Tuning a nanobody against Cgi121

The starting design is a 124-residue nanobody that rests its CDR2 and CDR3 loops, with a little help from CDR1, against the helices and terminal loops of Cgi121, a subunit of the Schizosaccharomyces pombe EKC/KEOPS complex. Nothing here was measured: all structures and binding effects are computational predictions.

Target sequence: MILPLFPETQVHVFVYENVSNCAAIHEQLISQNPIYDYAFLDAATILYKKQVYSAIIRALEDRRDEQMKTKTIHSEVILSLSPKTEISSAFRQFSMTKKSKNIVVVKIDSKLTEEEEFERLDKLVEGNRVEFSDEELQKLIDFKVLKKNYKLDPSTLENPLASILSSIALRGYS

Starting binder: QVQLVESGGGLVQAGGSLRLSCAASGRTFSSYGMAWFRRAPGKEREFVAAISWRGGSTFYTDSVKGRFTISRDHAKNTVSLQMNSLRPEDTAVYYCAAEPGYSLFDTASEYDYWGQGTRVTVSA

Folding the sequences together gives this model.
Amino acid sequence: MILPLFPETQVHVFVYENVSNCAAIHEQLISQNPIYDYAFLDAATILYKKQVYSAIIRALEDRRDEQMKTKTIHSEVILSLSPKTEISSAFRQFSMTKKSKNIVVVKIDSKLTEEEEFERLDKLVEGNRVEFSDEELQKLIDFKVLKKNYKLDPSTLENPLASILSSIALRGYS
Amino acid sequence: QVQLVESGGGLVQAGGSLRLSCAASGRTFSSYGMAWFRRAPGKEREFVAAISWRGGSTFYTDSVKGRFTISRDHAKNTVSLQMNSLRPEDTAVYYCAAEPGYSLFDTASEYDYWGQGTRVTVSA
Repeated sequence: MILPLFPETQVHVFVYENVSNCAAIHEQLISQNPIYDYAFLDAATILYKKQVYSAIIRALEDRRDEQMKTKTIHSEVILSLSPKTEISSAFRQFSMTKKSKNIVVVKIDSKLTEEEEFERLDKLVEGNRVEFSDEELQKLIDFKVLKKNYKLDPSTLENPLASILSSIALRGYS
Repeated sequence: QVQLVESGGGLVQAGGSLRLSCAASGRTFSSYGMAWFRRAPGKEREFVAAISWRGGSTFYTDSVKGRFTISRDHAKNTVSLQMNSLRPEDTAVYYCAAEPGYSLFDTASEYDYWGQGTRVTVSA
């Protein structure tokens, strides 16, 4: 997939449900294994495709502007999901953990087609790929986690998308 | 929440230039991605240009690259479309659109806030 604002940057997003090896993946991420150079997100924190794309675009803008706060573009995506500037909080709130069951996986700067990248990723993730869609994400979300991460109250729950996207956009500027 | 008002349309000869402006109201304008779409008579709205919420990223449909420039002014809460080397096929109603954070696609359905449009007519 090519983002209109960054036409030279190929991005792929994959969703897996019922992942049985998150603990093994987590160990590889801690070890900084280059084969695992993706952003691994907990699907319990992601309700919308636009949530992920907004974080990707913010990370790419910050890379272009030499304003990244983390060492890799994939870790910057994880930070960019957060309404707060603290790096450790963003990782605790949005990253895949050893206990995660469903994940969203982001690859930025891919040199591969979606199917080629999937073939590579599928060797690493023991789970069932589902479509990256709002319909599938809504089945995997934990609304208690979403409300806590973005400080949503009952008045914003009718249209949480606008509140979430504004939080991502305004981090560091409000 | 966001109100958009376009201006600057009119009649211009082919090869001429025109500058469209979109005035936005709302305290969150800086958190919105902005786009221009256009609709020729009897056709669907088509994407023209987009600009990121901070103004540092721009994107254009191929037919206007090199001729049109989108920009934004946070102090004035405006986005502009400078249109140079206009052609008769650029004749359309031009719409300003906005979305918080933004949808990253050149698809009209991704945008919830729209202006009323301003007519641009390019004569041969």

Numbering is sequential along each chain, not by an antibody scheme. Binder Trp53, Tyr102 and Leu104 gather around target Ile57. Binder Arg54 pairs with target Glu61 and Asp62, while binder Glu99 and Glu110 pair with target Lys50.

The first round, F59I, replaces a binder ring that lies against target Pro4 and Leu5. Does it raise predicted binding? It doesn't; it lowers it. The variant cannot be placed reliably, so a poorer fit is only a guess.

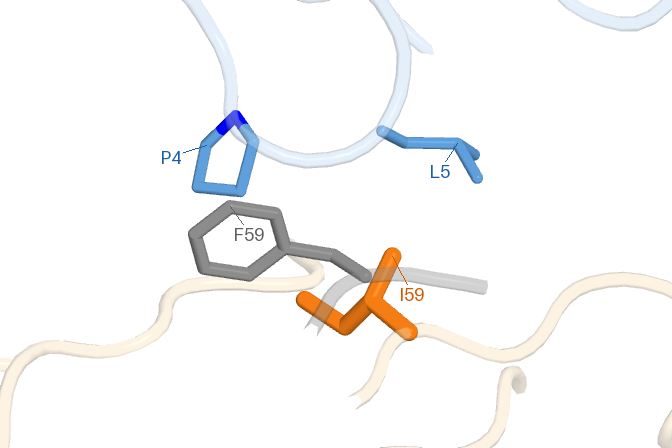
F59I beside target Pro4 and Leu5, with the old side chain gray, the new one orange and target residues blue. Only one of the repeated predictions is pictured each time, with dashes for its possible hydrogen bonds; only those that persist from model to model count as bonds in the text.

Binder Ser30 grazes target Leu170, and binder Gly33 makes no lasting contact. Which is predicted to bind more strongly, S30T with G33A or the running best? The running best, slightly. No dependable model shows why.

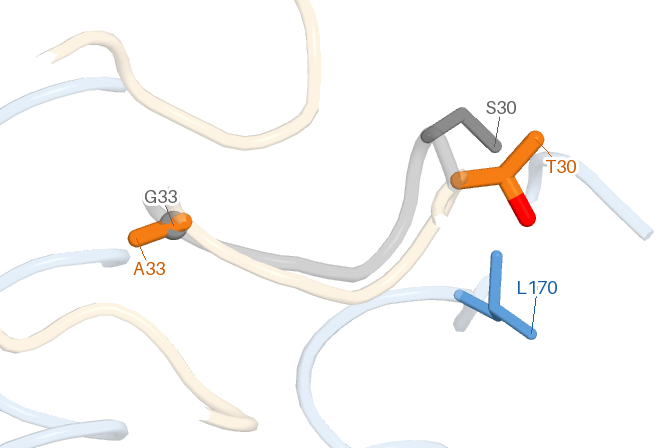
S30T and G33A, with target Leu170.

S30K changes the same serine, while S52N replaces binder Ser52, which hydrogen-bonds to target Glu61. Is computed binding increased, decreased or unchanged? Essentially unchanged, so neither mutation is kept. The new contacts are uncertain.

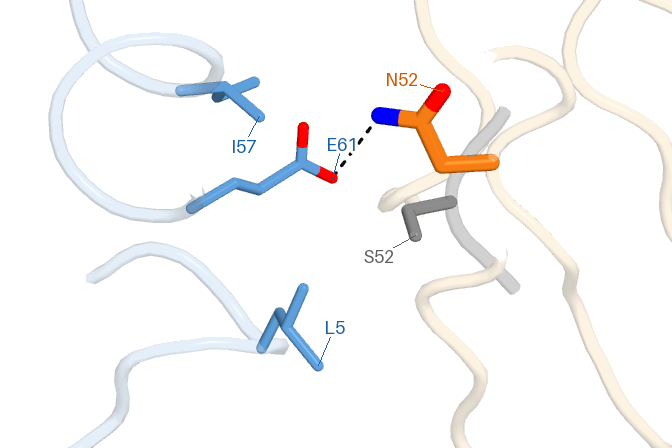
S52N with target Leu5, Ile57 and Glu61.

G33V adds bulk at binder Gly33, which has no steady target partner. Does the variant retain, exceed or fall short of the running best's predicted binding? It roughly retains it and is set aside, its placement unresolved.

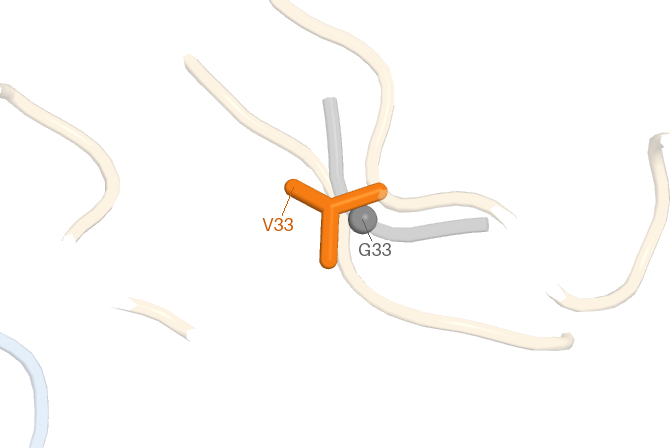
G33V, with no target residue near enough to draw.

Neither Arg27 nor Gly33 of the binder touches the target consistently. Do R27F and G33A make a better binder? No, a worse one, by prediction. There is no trustworthy structure to explain this, and the starting design remains the running best.

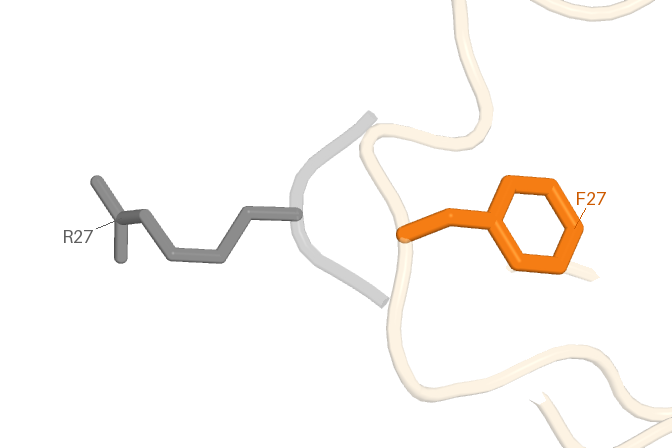
R27F, with the old binder laid onto the new pose and no target residue near enough to draw.

F59W enlarges the binder ring on target Pro4 and Leu5, and S103A trims a serine that brushes target Lys50. Does the pair raise predicted binding? It does, and both carry forward. Trp59 keeps the same partners, while Ala103 has no stable contact. Binder Trp53 gains target Leu170, and binder Tyr102 replaces Ser52 in bonding to target Glu61, though binder Phe105 loses target Met1. Either mutation could be responsible.

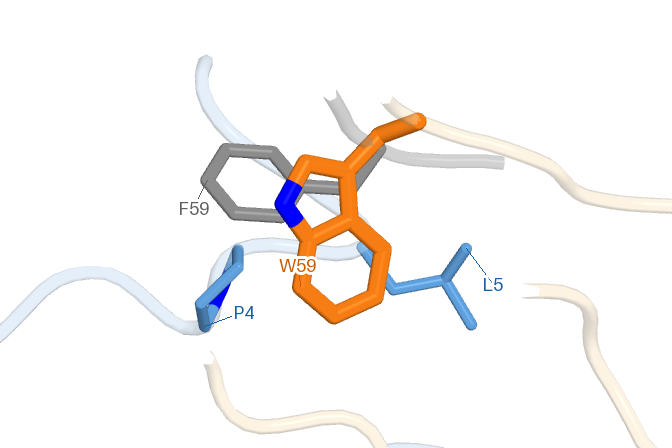
F59W with target Pro4 and Leu5.

Binder Phe105 leans on target Tyr53, while binder Asp106 has no regular partner. Which is expected to bind more strongly, F105Y with D106N or the running best? The running best. The variant's position is too uncertain to reveal a cause.

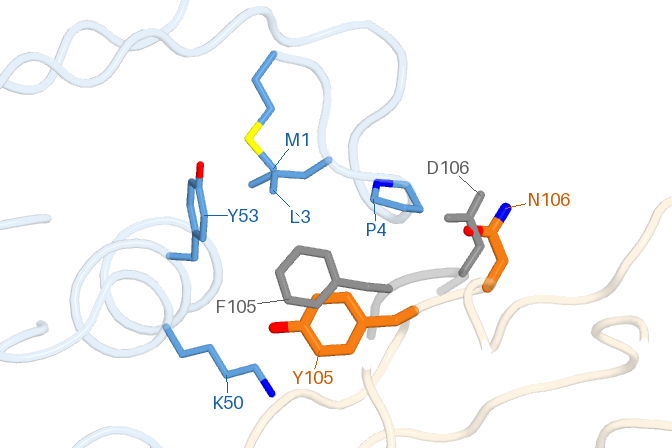
F105Y and D106N with target Met1, Leu3, Pro4, Lys50 and Tyr53.

R27F and G33A return at binder positions lacking steady contacts, joined by W59F over target Pro4 and Leu5. Is modelled binding increased, decreased or unchanged? About unchanged, so the running best stays. Phe27 and Ala33 remain unengaged, and Phe59 touches only Pro4. This variant differs from the earlier, weaker R27F and G33A design only by S103A, indirectly suggesting that Ala103 helps.

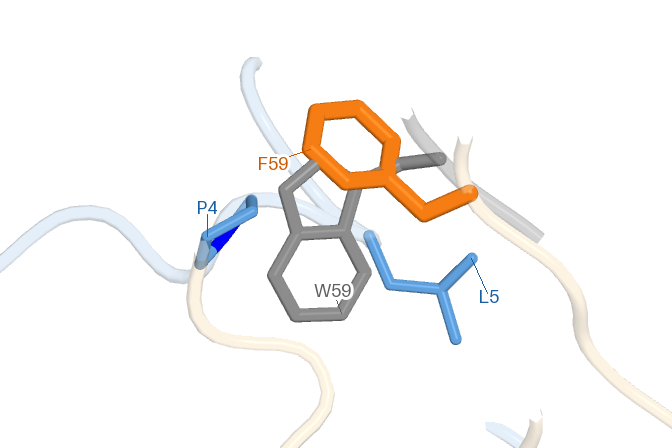
W59F with target Pro4 and Leu5.

W59T puts a small polar residue where the binder's tryptophan covers target Pro4 and Leu5. Does it retain, exceed or fall short of the running best's predicted binding? It far exceeds it and is kept. Thr59 preserves both contacts and hydrogen-bonds to the Pro4 backbone. Binder Tyr102, Phe105 and Asp106 gain target Leu5, Met1 and Pro4, respectively, although binder Ser31 loses a bond to target Ser166. Since the similarly branched isoleucine fares poorly in the starting design, the hydroxyl probably matters.

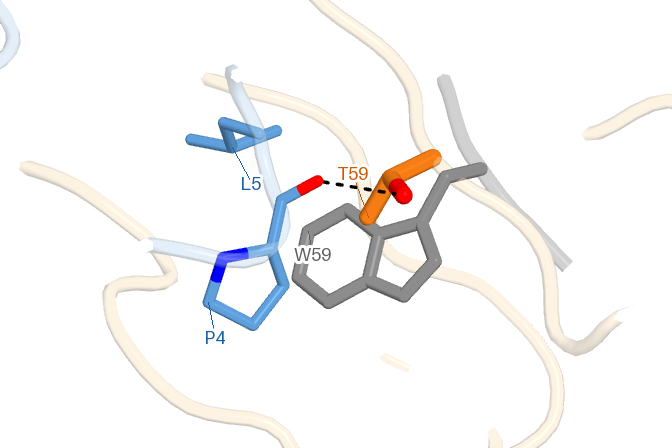
W59T with target Pro4 and Leu5.

Binder Gly56 hydrogen-bonds through its backbone to target Arg64. Does G56S make a better binder? Yes, a far better one in the prediction, and it becomes the running best. Ser56 keeps that bond and adds another to target Glu61, while binder Arg54 gains a salt bridge to target Asp65. A short hydroxyl side chain seems well suited to this acidic stretch of helix.

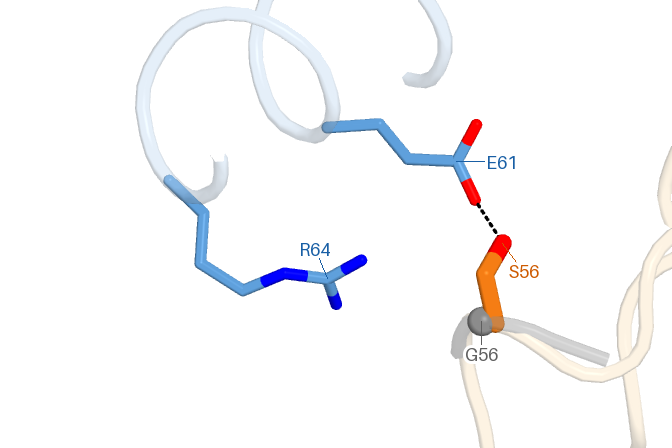
G56S with target Glu61 and Arg64.

S30K, S31G and L104I come together. Binder Ser30 now has no steady contact, Ser31 rests on target Leu170, and binder Leu104 meets target Lys50 and Tyr53. Does the trio raise computed binding? It doesn't; it lowers it. Lys30 reaches Leu170 and Ile104 adds target Ile57, but Gly31 only skims the surface. Binder Trp53 and Arg54 lose target Ala169 and Asp65, respectively, which may outweigh the gains.

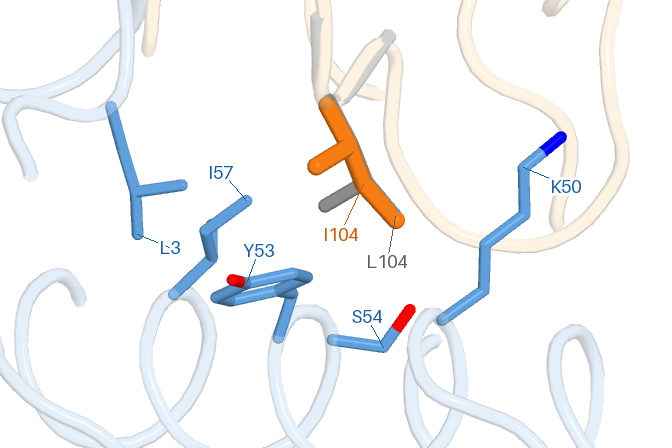
L104I with target Leu3, Lys50, Tyr53, Ser54 and Ile57.

S31G alone removes the binder serine's side chain from target Leu170. Which is predicted to bind more strongly, the variant or the running best? The running best, by a wide margin. Gly31 merely grazes target Ser166 and Leu170, and binder Arg54 sits near the like-charged target Arg64. Lost packing and a floppier loop are plausible causes.

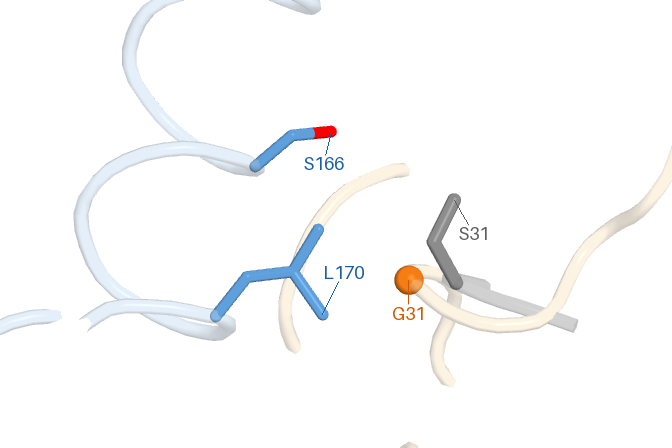
S31G with target Ser166 and Leu170.

S31G, at the Leu170 contact, is now paired with S57A, which replaces a binder serine that hydrogen-bonds to target Glu61 and Arg64. Is predicted binding increased, decreased or unchanged? Decreased. Ala57 nestles against target Phe6 and Glu61, but Gly31 makes scant contact and binder Glu99 loses target Lys50. The drop is smaller than with S31G alone, so S57A is not clearly at fault.

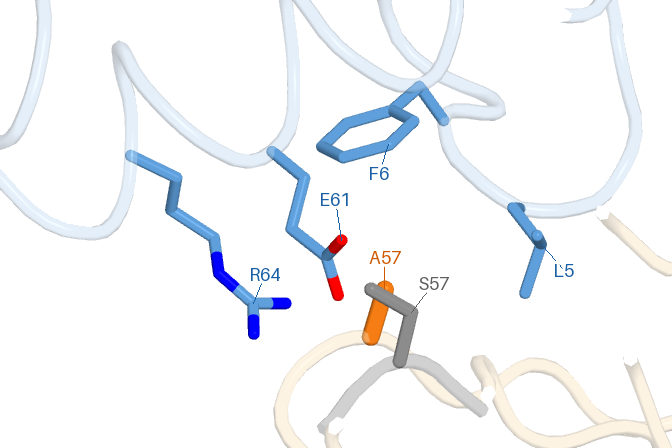
S57A with target Leu5, Phe6, Glu61 and Arg64.

W53E, S56R and D106L alter the binder's tryptophan on target Ala169, Leu170 and Tyr173, its serine bonded to target Glu61 and Arg64, and its aspartate on target Pro4. Does the variant retain, exceed or fall short of the running best's modelled binding? It falls far short. No reliable arrangement emerges, but a charge on a nonpolar patch, or an arginine crowding Arg64, could be costly.

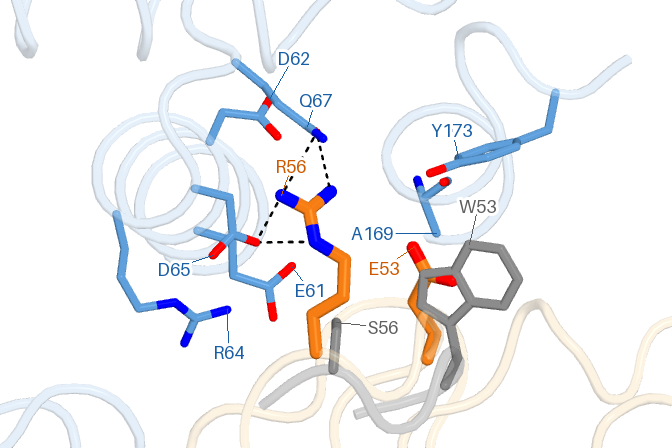
S56R and W53E with target Glu61, Asp62, Arg64, Asp65, Gln67, Ala169 and Tyr173.

Binder Ser57 bonds to target Glu61 and Arg64, and binder Phe105 sits among target Met1, Leu3, Lys50 and Tyr53. Do S57A and F105Y make a better binder? No, it is predicted to be worse. Ala57 touches target Phe6 and Glu61, with a backbone bond to the latter, but loses Arg64. Tyr105 loses Leu3, and binder Ser31 slips off target Leu170. These losses may contribute, though neither mutation is isolated.

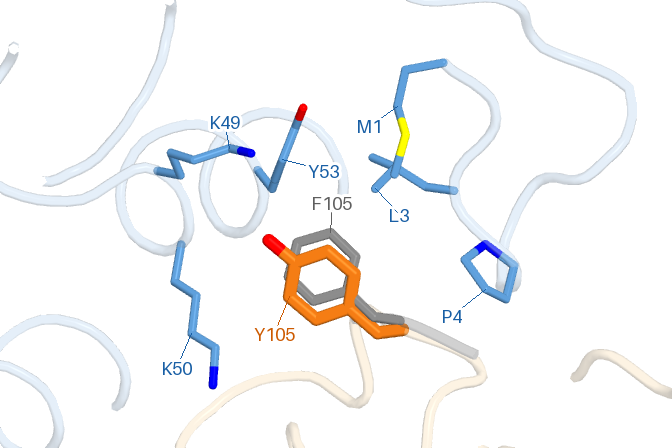
F105Y with target Met1, Leu3, Pro4, Lys49, Lys50 and Tyr53.

The best design overall carries G56S, F59T and S103A. It has a confidently modelled interface and is predicted to bind far better than the start.

Final binder: QVQLVESGGGLVQAGGSLRLSCAASGRTFSSYGMAWFRRAPGKEREFVAAISWRGSSTTYTDSVKGRFTISRDHAKNTVSLQMNSLRPEDTAVYYCAAEPGYALFDTASEYDYWGQGTRVTVSA

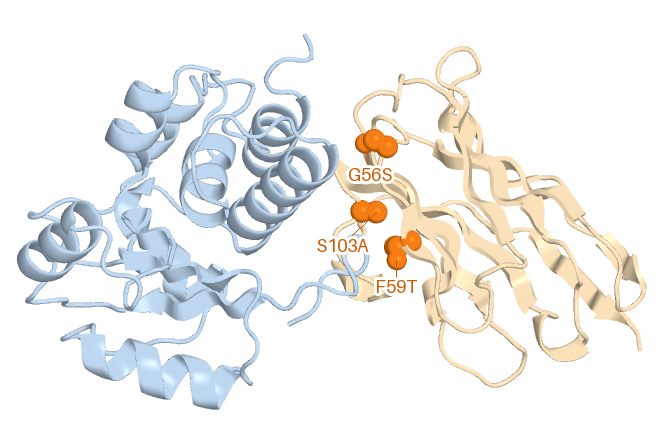
The final complex, with the target pale blue, the binder pale orange and side chains that differ from the start as orange spheres.

Against this target, the predictions most clearly favor small hydroxyl residues in CDR2: Ser56 for target Glu61, and Thr59 for the backbone of target Pro4. They also favor keeping binder Ser31 against target Leu170, and less directly, Ala103 in the binder.

The favored interface also uses aromatic residues: binder Trp53 on target Ala169, Leu170 and Tyr173, Tyr102 along the helix bearing target Ile57, and Phe105 by the target's N-terminus. Binder Ser57 bonds to target Glu61 and Arg64, acidic binder Glu99 and Glu110 meet target Lys50, and basic binder Arg54 meets target Asp65.

The predictions argue against glycine at binder position 31 and isoleucine at 59. Tyrosine at 105, glutamate at 53 and arginine at 56 also warrant caution, though each appears only alongside other mutations.